# Designing a minibinder against an Aliiroseovarius MliC family protein

Target, an MliC family protein from Aliiroseovarius: MMARLWRRASAMGAGLVLATAATPVWSSDALMTVQYVCEREALVTATYVNSADASFVVVSVEGQQVGLTQVQSASGAKYAQATDGQGYIWWTKGDEAFLTWGIAQSGEDETLLSQCKAR

Starting minibinder: GLEERLREAVEKHAEGMPENIRRRRLAAFDRAVREFKANVGKDVDDATPEELIAFLDEAMKEREAREDTSYHIVAYRMIDVLEELLAQ

Backbone model:
């Protein structure tokens, strides 16, 4: 009976236990899934995950779910697979985005999908 | 021939990427070549760049292809090579 409280924590009206479950780490606006249509109709699904300390995105590309971490950028939001710029990069500006493959230490990216627009 | 040249460009574009991605890209290339033969009725080596580009543009819009981003990445690379040939 006690082992099932984990699945019932979403229920309303739980007296004294509510104080510990009210941690501000989780809210419904911390997660958002967006469908993008790219050049020549390619489809990319991106799920954005926002926490107090960091922002992430998971993109569905090339048969995998790729987790990316927000990095500093001059404009828009840039999400990278690695801090040295190697691997997938998802870059957004407003409702537009593109996918690149970064090469570590070169500062250059290879464009993979472009003109992605949120639906 | 043209098919080999296109395959080499796809392989070079995937150079340095993980093995599973390289395999997925080459499978997409082989699918595109196979479907070109089936729909157009000729080998890639006997095709004009214009014929291949037209086929690839339509193939990328098919429902299943829209969700196959490796297919789109490969098709774009092939079109880049074909457009270079047309610009000579």
């Amino acid at each position: 009976m006690m082992a099932r409280l984990w699945r019932r924590a979403s229920a309303m009206g739980a007296g004294l236990v509510l104080a510990t479950a009210a941690t501000p780490v989780w809210s419904s606006d911390a997660l958002m899934t967006v469908q993008y249509v790219c050049e020549r109709e390619a489809l990319v699904t991106a799920t954005y995950v926002n926490s107090a300390d960091a922002s992430f995105v998971v993109v569905s590309v090339e048969g995998q779910q790729v987790g990316l971490t927000q990095v500093q950028s001059a404009s828009g939001a840039k999400y990278a697979q690695a801090t040295d710029g190697q691997g997938y990069i998802w870059w957004t500006k407003g409702d537009e985005a593109f996918l690149t493959w970064g090469i570590a230490q070169s500062g250059e990216d290879e464009t993979l999908l472009s003109q992605c627009k949120a639906r | 021939g043209l098919e080999e040249r296109l395959r080499e460009a796809v392989e070079k574009h995937a150079e340095g990427m993980p093995e599973n991605i390289r395999r997925r890209r080459l499978a997409a290339f082989d699918r595109a070549v196979r479907e070109f033969k089936a729909n157009v009725g000729k080998d890639v080596d006997d095709a004009t760049p214009e014929e291949l580009i037209a086929f690839l543009d339509e193939a990328m819009k098919e429902r299943e292809a829209r969700e196959d981003t490796s297919y789109h990445i490969v098709a774009y690379r092939m079109i880049d090579v074909l457009e270079e040939l047309l610009a000579q």

All structures and binding effects here are model predictions, and experiments might show otherwise.

## Candidate 1

The predicted effect of P18->I/S70->Y on binding is strongly unfavorable. In the template (the best design so far, here the starting one), binder loop residue P18 rests against target W101, and S70 in helix 4 hydrogen-bonds to target E62. The candidate has no reliable pose. Tyrosine may be too bulky for the serine's site, but losing the rigid proline could also matter.

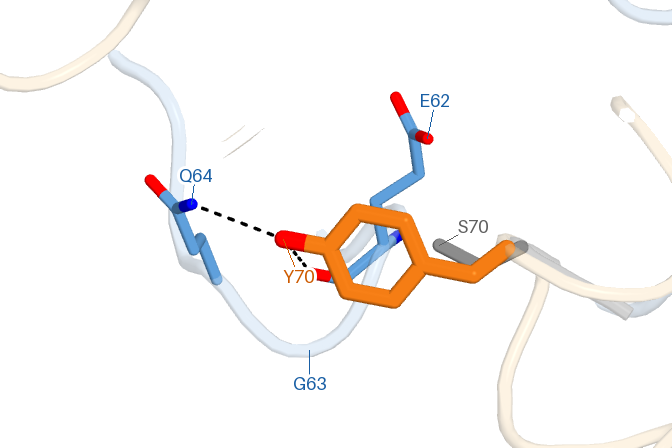
S70->Y near target E62, G63 and Q64, with the old side chain gray, the new one orange and target residues blue. Here and below, any dashes link polar atoms that lie close in one sampled model; some don't hold up in repeat predictions, and the text doesn't count them.

## Candidate 2

Following D57->S/R66->G/Y76->R, the modelled complex shows severely impaired binding. Binder D57 in helix 3 gives up its salt bridge to target R40. The loop residue R66, which pairs with target E41 and lies along L43, becomes a glycine that only grazes L43. In helix 4, R76 gains a salt bridge to target E39 but brings positive charge close to R40, probably a poor exchange.

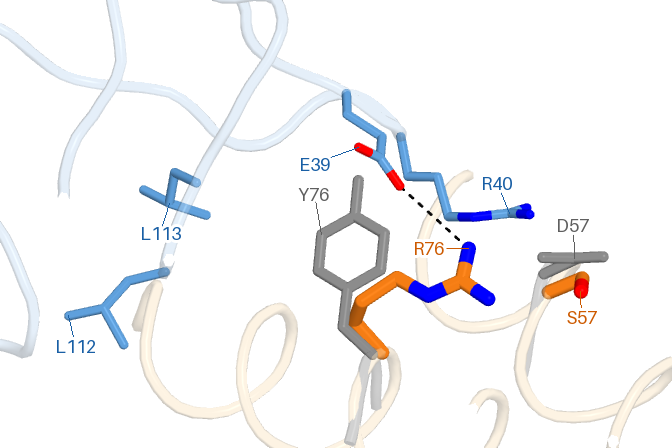
Y76->R and D57->S with target E39, R40, L112 and L113.

## Candidate 3

For D57->E/I73->A, the predicted outcome is a large loss of affinity. Binder I73 in helix 4 normally sits against target E62, L112 and L113, and alanine would leave much of that surface uncovered. Glutamate keeps the charge of D57 but lengthens its reach. No dependable pose emerges to separate these effects.

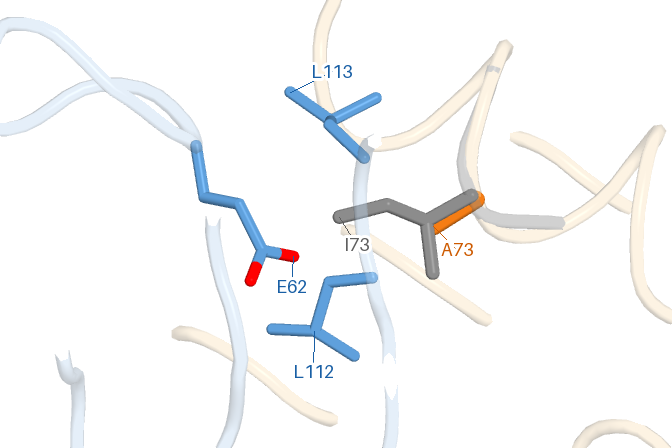
I73->A laid onto the template's pose, with target E62, L112 and L113.

## Candidate 4

With M17->V/R77->Y, the binder is predicted to hold the target less tightly. Binder loop residue 17 still contacts target W101, while position 77 in helix 4 trades a salt bridge with target E110 for a hydrogen bond. Elsewhere, binder R66 loses its polar bonds to target E41, and R24 its hydrogen bond to the E62 backbone. The cost may lie in these indirect losses.

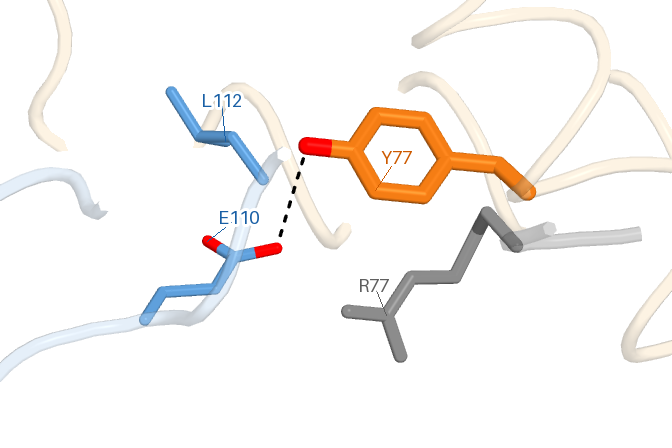
R77->Y with target E110 and L112.

## Candidate 5

Computed binding strength for the D57->N/I73->R variant is far lower than for the template. No trustworthy pose is found. Asparagine removes the charge that pairs with target R40, and arginine puts a charge against the nonpolar target residues L112 and L113. Either could explain the loss.

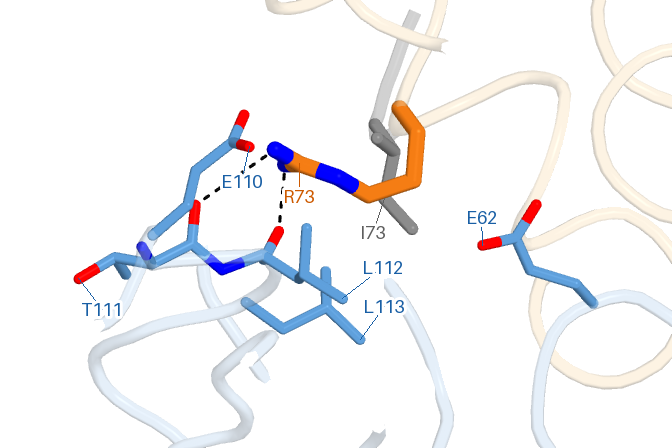
I73->R with target E62, E110, L112 and L113.

## Candidate 6

Carrying R24->K/K61->R/E83->K, the binder is expected to underperform the template. In helix 2, R24 touches target E62 and G63 and hydrogen-bonds to the E62 backbone; lysine keeps only the packing against E62. Binder position 61 in helix 3 remains marginal to target E41, while K83 in helix 4 adds a potentially repulsive charge near target R40. Binder H13 and R77 also lose their bonds to target E110.

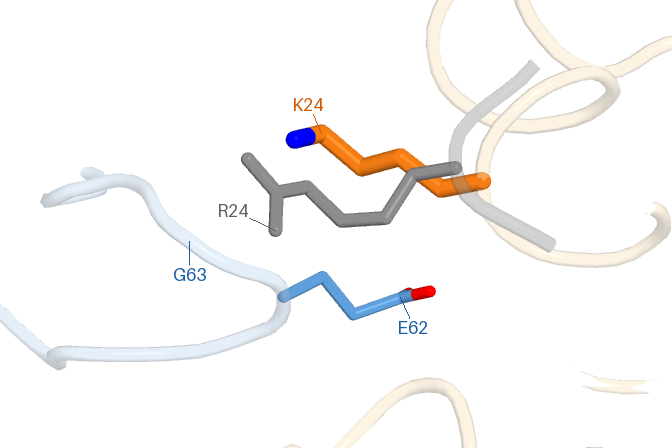
R24->K with target E62 and G63.

## Candidate 7

The modelled effect of R24->H/R66->K on binding is highly unfavorable. Binder H24 scarcely reaches target E62. K66 keeps a positive charge, yet loses the arginine's salt bridge to target E41 and its backbone pairing with L43. Charge alone seems insufficient, perhaps because arginine's broad guanidinium group offers bonding geometry that lysine cannot.

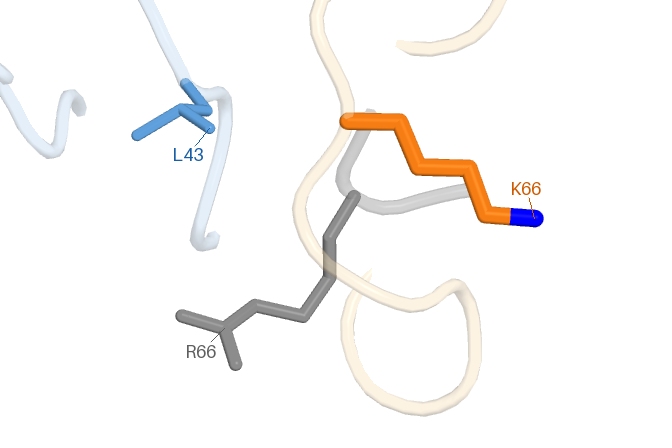
R66->K near target L43, with the template laid onto the new pose.

## Candidate 8

Following H13->S/Y76->L, the complex shows improved binding in the prediction. In helix 1, serine gives up the histidine's hydrogen bond to target E110. Leucine at binder position 76 still lies against target R40 but drops the tyrosine's hydrogen bond to the E39 backbone. These lost contacts do not explain the gain, though they show that neither bond is indispensable in the model. This candidate becomes the template.

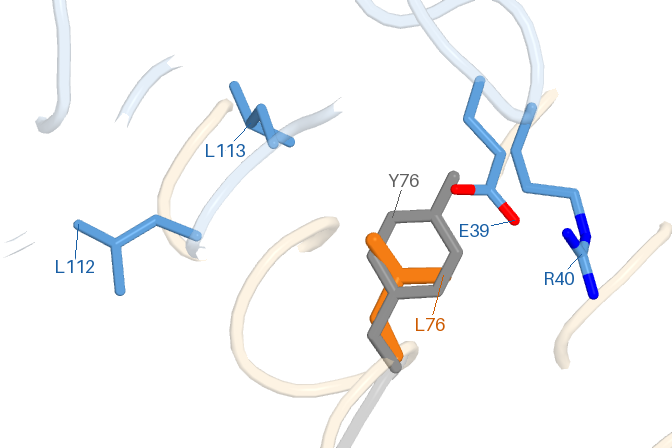
Y76->L with target E39, R40, L112 and L113.

## Candidate 9

For M17->L/I21->D/R25->M, the computed outcome is a steep loss of affinity. In helix 2, binder I21 leans on target E62 and R25 forms a salt bridge with it. The changes bring a negative charge toward that glutamate while removing a positive one, a plausible source of repulsion. Without a credible pose, the role of binder L17 near target W101 is unknown.

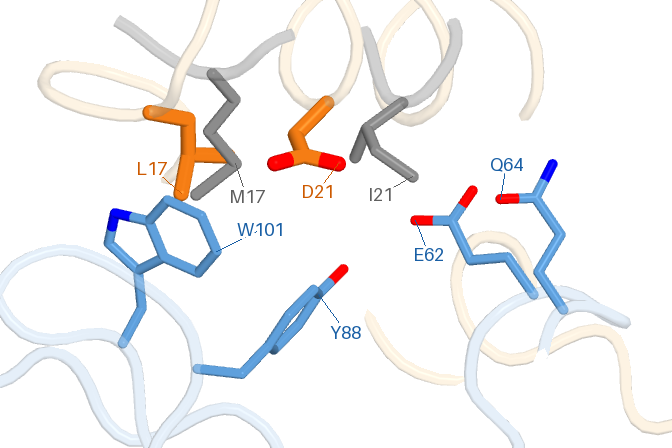
I21->D and M17->L with target E62, Q64, Y88 and W101.

## Candidate 10

With M17->L/R66->S, the modelled binder appears to bind much less tightly. Binder L17 preserves contact with target W101, but the short S66 loses target E41 and only brushes L43. The contacts point toward position 66, although the leucine cannot be cleared.

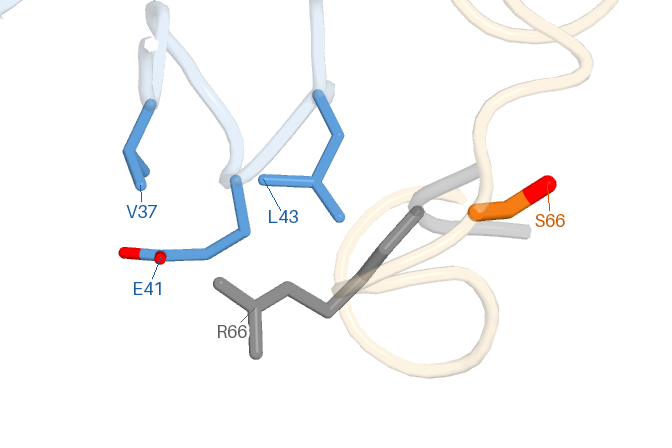
R66->S with target V37, E41 and L43.

## Candidate 11

Predicted binding strength for R66->Y/E67->K/I73->L falls far below the template's. Binder Y66 fails to reproduce the arginine's bonds to target E41 and L43, and its loop neighbor K67 makes no lasting contact. L73 retains the isoleucine's target partners, though binder T69 slips off target L113. The disrupted loop is the likelier cause.

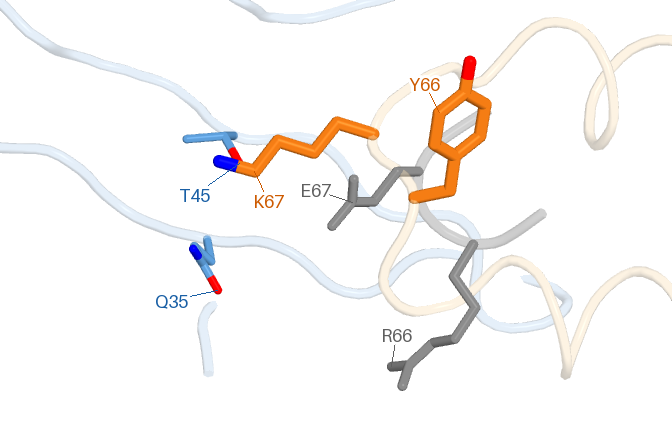
R66->Y and E67->K near target Q35 and T45, with the template laid onto the new pose.

## Candidate 12

With R24->T/T69->Y/H72->Y included, the binder is expected to trail the template badly. Binder R24 and T69 each hydrogen-bond to the backbone of target E62, while H72 bonds to the R40 backbone and packs against R40 and A42. The candidate has no convincing pose. Tyrosines at 69 and 72 may crowd the face of helix 4 that meets the target.

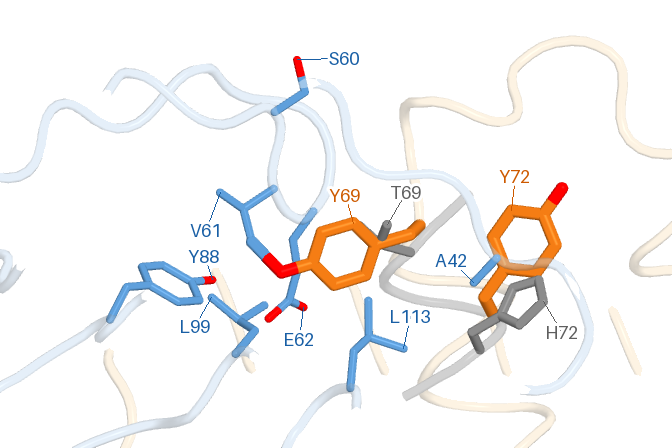
T69->Y and H72->Y with target A42, V61, E62 and L113.

## Candidate 13

The computed effect of I21->Q/H72->Y on binding is markedly unfavorable. Binder Q21 leaves target E62 to hydrogen-bond with Q64 and Y88. Y72 spreads across target R40, E41 and A42 but lacks the histidine's backbone hydrogen bond. Meanwhile binder R66 loses its hold on E41, suggesting that the new contacts come at the expense of more valuable ones.

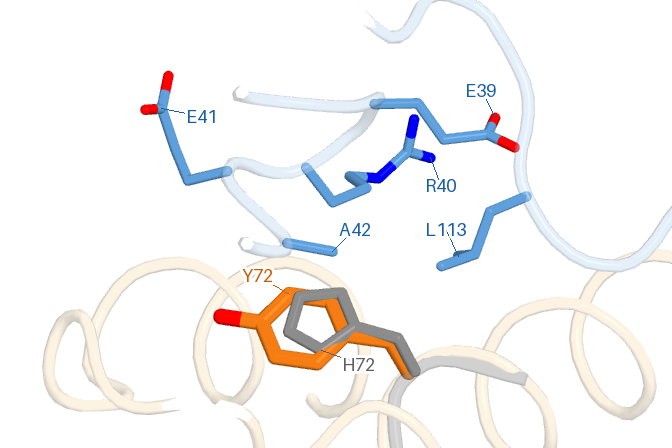
H72->Y with target R40, E41 and A42.

## Candidate 14

Following M60->S/R66->A/S70->G, the predicted complex shows greatly impaired binding. Shortening binder M60 in helix 3 removes its packing against target R40, and G70 has no hydroxyl to offer target E62. Binder A66 leaves target E41 and L43 and touches the target's own S60 instead. Several parts of the interface weaken together, so no single change can be blamed.

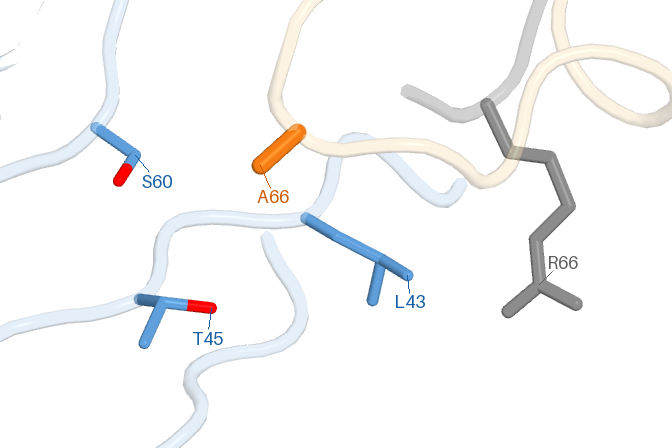
R66->A with target L43, T45 and S60, the template laid onto the new pose.

## Candidate 15

For M17->L/D57->Y, the predicted outcome is a major loss of affinity. Binder L17 again contacts target W101. Y57 packs against target R40 and hydrogen-bonds to it, but the salt bridge is gone, as is binder H72's bond to the R40 backbone. A neutral ring seems a poor substitute for aspartate, although M17->L has accompanied other large losses and may contribute.

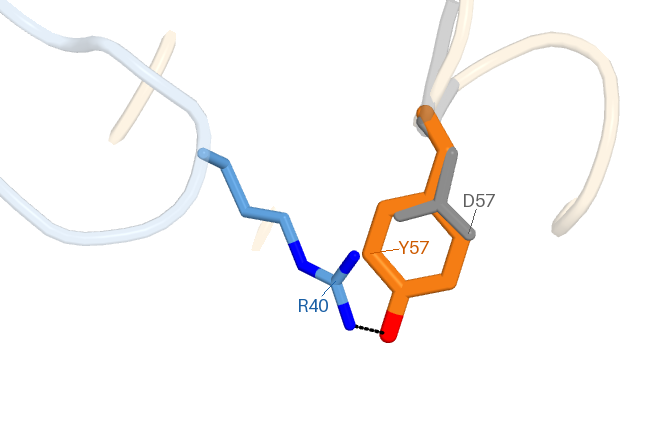
D57->Y with target R40.

## Candidate 16

With R24->T/E67->N, the binder appears in the model to bind less tightly. Binder T24 hardly meets target E62, and N67 has no stable partner. The pose shifts: binder I21 moves from target E62 to W101, and M60 leaves target R40. The long R24 side chain may help keep the binder in position.

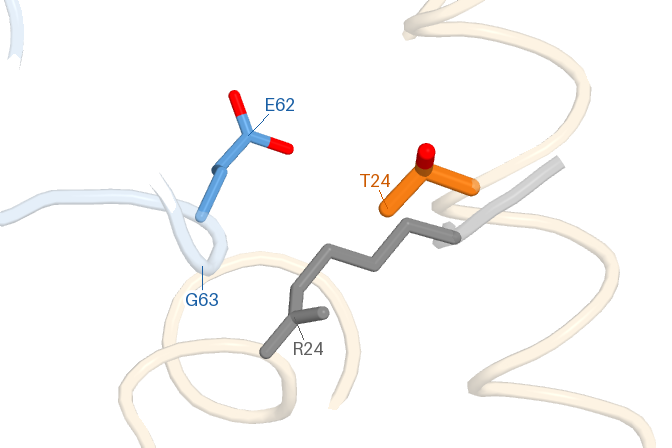
R24->T with target E62 and G63.

## Candidate 17

Modelled binding strength for G16->T/R25->H/K61->R is higher than for the template. Binder loop position 16, previously without a steady contact, now hydrogen-bonds to target W101 and, through backbone, to Q86. H25 replaces a salt bridge to target E62 with a hydrogen bond and packing. R61 forms a salt bridge with target E41, despite the like charge of nearby R40, and binder M17 gains contact with target L112. Any of these could help, and all three changes pass into the template.

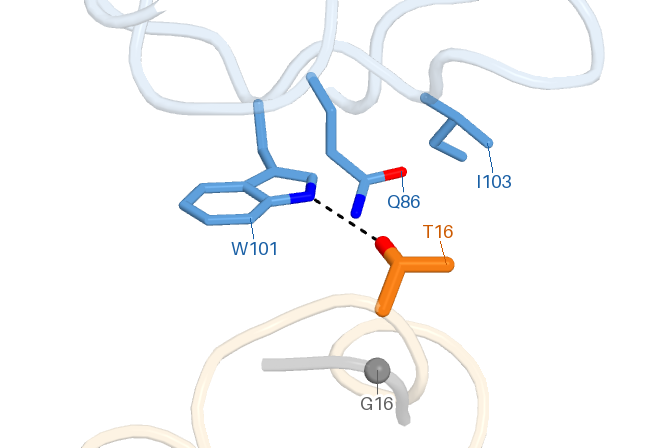
G16->T with target Q86, W101 and I103.

## Candidate 18

With D68->N/L76->N included, the binder is expected to outbind the template. Binder loop position 68 has no persistent target contact before or after. L76, which in this template lies against target E39, becomes an asparagine that hydrogen-bonds to R40. Binder R61 now packs against target R40 and E41, and E67 against L43, although H72 loses its backbone bond to R40. A small amide may suit this charged patch, but removing the charge at 68 could also help. Both changes are kept.

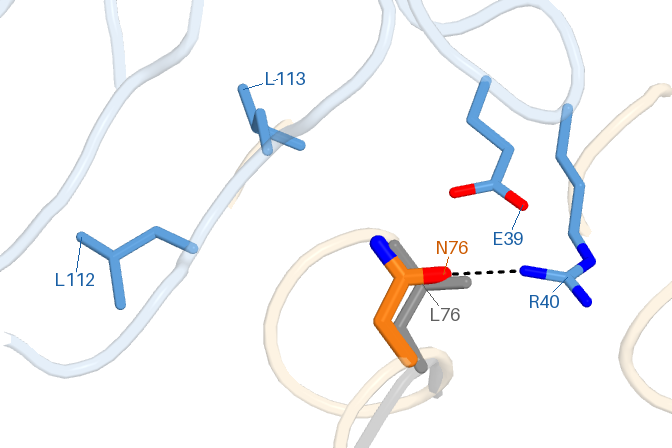
L76->N with target E39, R40, L112 and L113.

## Candidate 19

The predicted effect of N20->S/E67->D/H72->N on binding is unfavorable. Binder position 20 in helix 2 stays out of steady contact, and the shorter D67 largely withdraws from target L43. N72 hydrogen-bonds to the backbone of target R40 but no longer packs against that residue, and neither does binder R61. The added bond apparently fails to repay the lost packing, so the template stands.

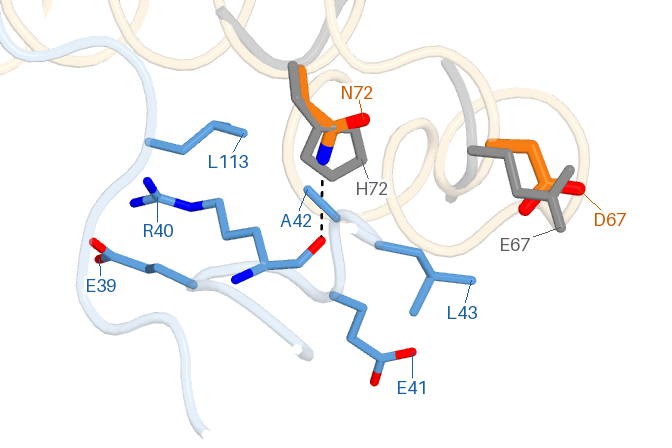
H72->N and E67->D with target R40, E41, A42 and L43.

## What the predictions favor

The best design is candidate 18, which carries H13->S/G16->T/R25->H/K61->R/D68->N/Y76->N relative to the start. It is predicted to bind far better, with a confidently modelled interface.

Final sequence: GLEERLREAVEKSAETMPENIRRRHLAAFDRAVREFKANVGKDVDDATPEELIAFLDEAMREREARENTSYHIVANRMIDVLEELLAQ

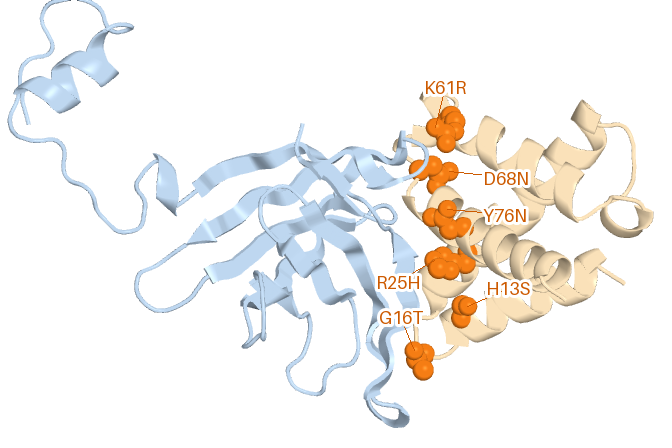
The final complex, with the target pale blue, the binder pale orange and side chains that differ from the start as orange spheres.

Because every candidate combines changes, preferences at single positions remain inferences. Along the target strand bearing E41 and L43, the predictions favor arginine at binder position 66, supplying a salt bridge and backbone hydrogen bonds, with E67 alongside. Every candidate replacing R66 fares far worse, even with lysine. The same holds for binder D57, which pairs with target R40. That arginine also favors packing from binder M60, R61, H72 and I79, and a small polar partner such as N76.

Target E62 is best surrounded by hydrogen-bond donors: binder R24 and T69 for its backbone, with H25 and S70 also bonding to it. Nonpolar I21 and I73 flank it, and I73 covers target L112 and L113. Target W101 favors M17 and P18 for packing, with T16 adding a hydrogen bond. Bonds to target E110 appear dispensable.

The predictions argue against shortening binder R24, putting alanine or a charge at 73, placing tyrosines at 69, 70 or 72, and adding negative charge near target E62. Positive charge near target R40 calls for caution, though R61 is tolerated. New contacts tend not to pay when they disturb those already made with target R40, E41 and E62.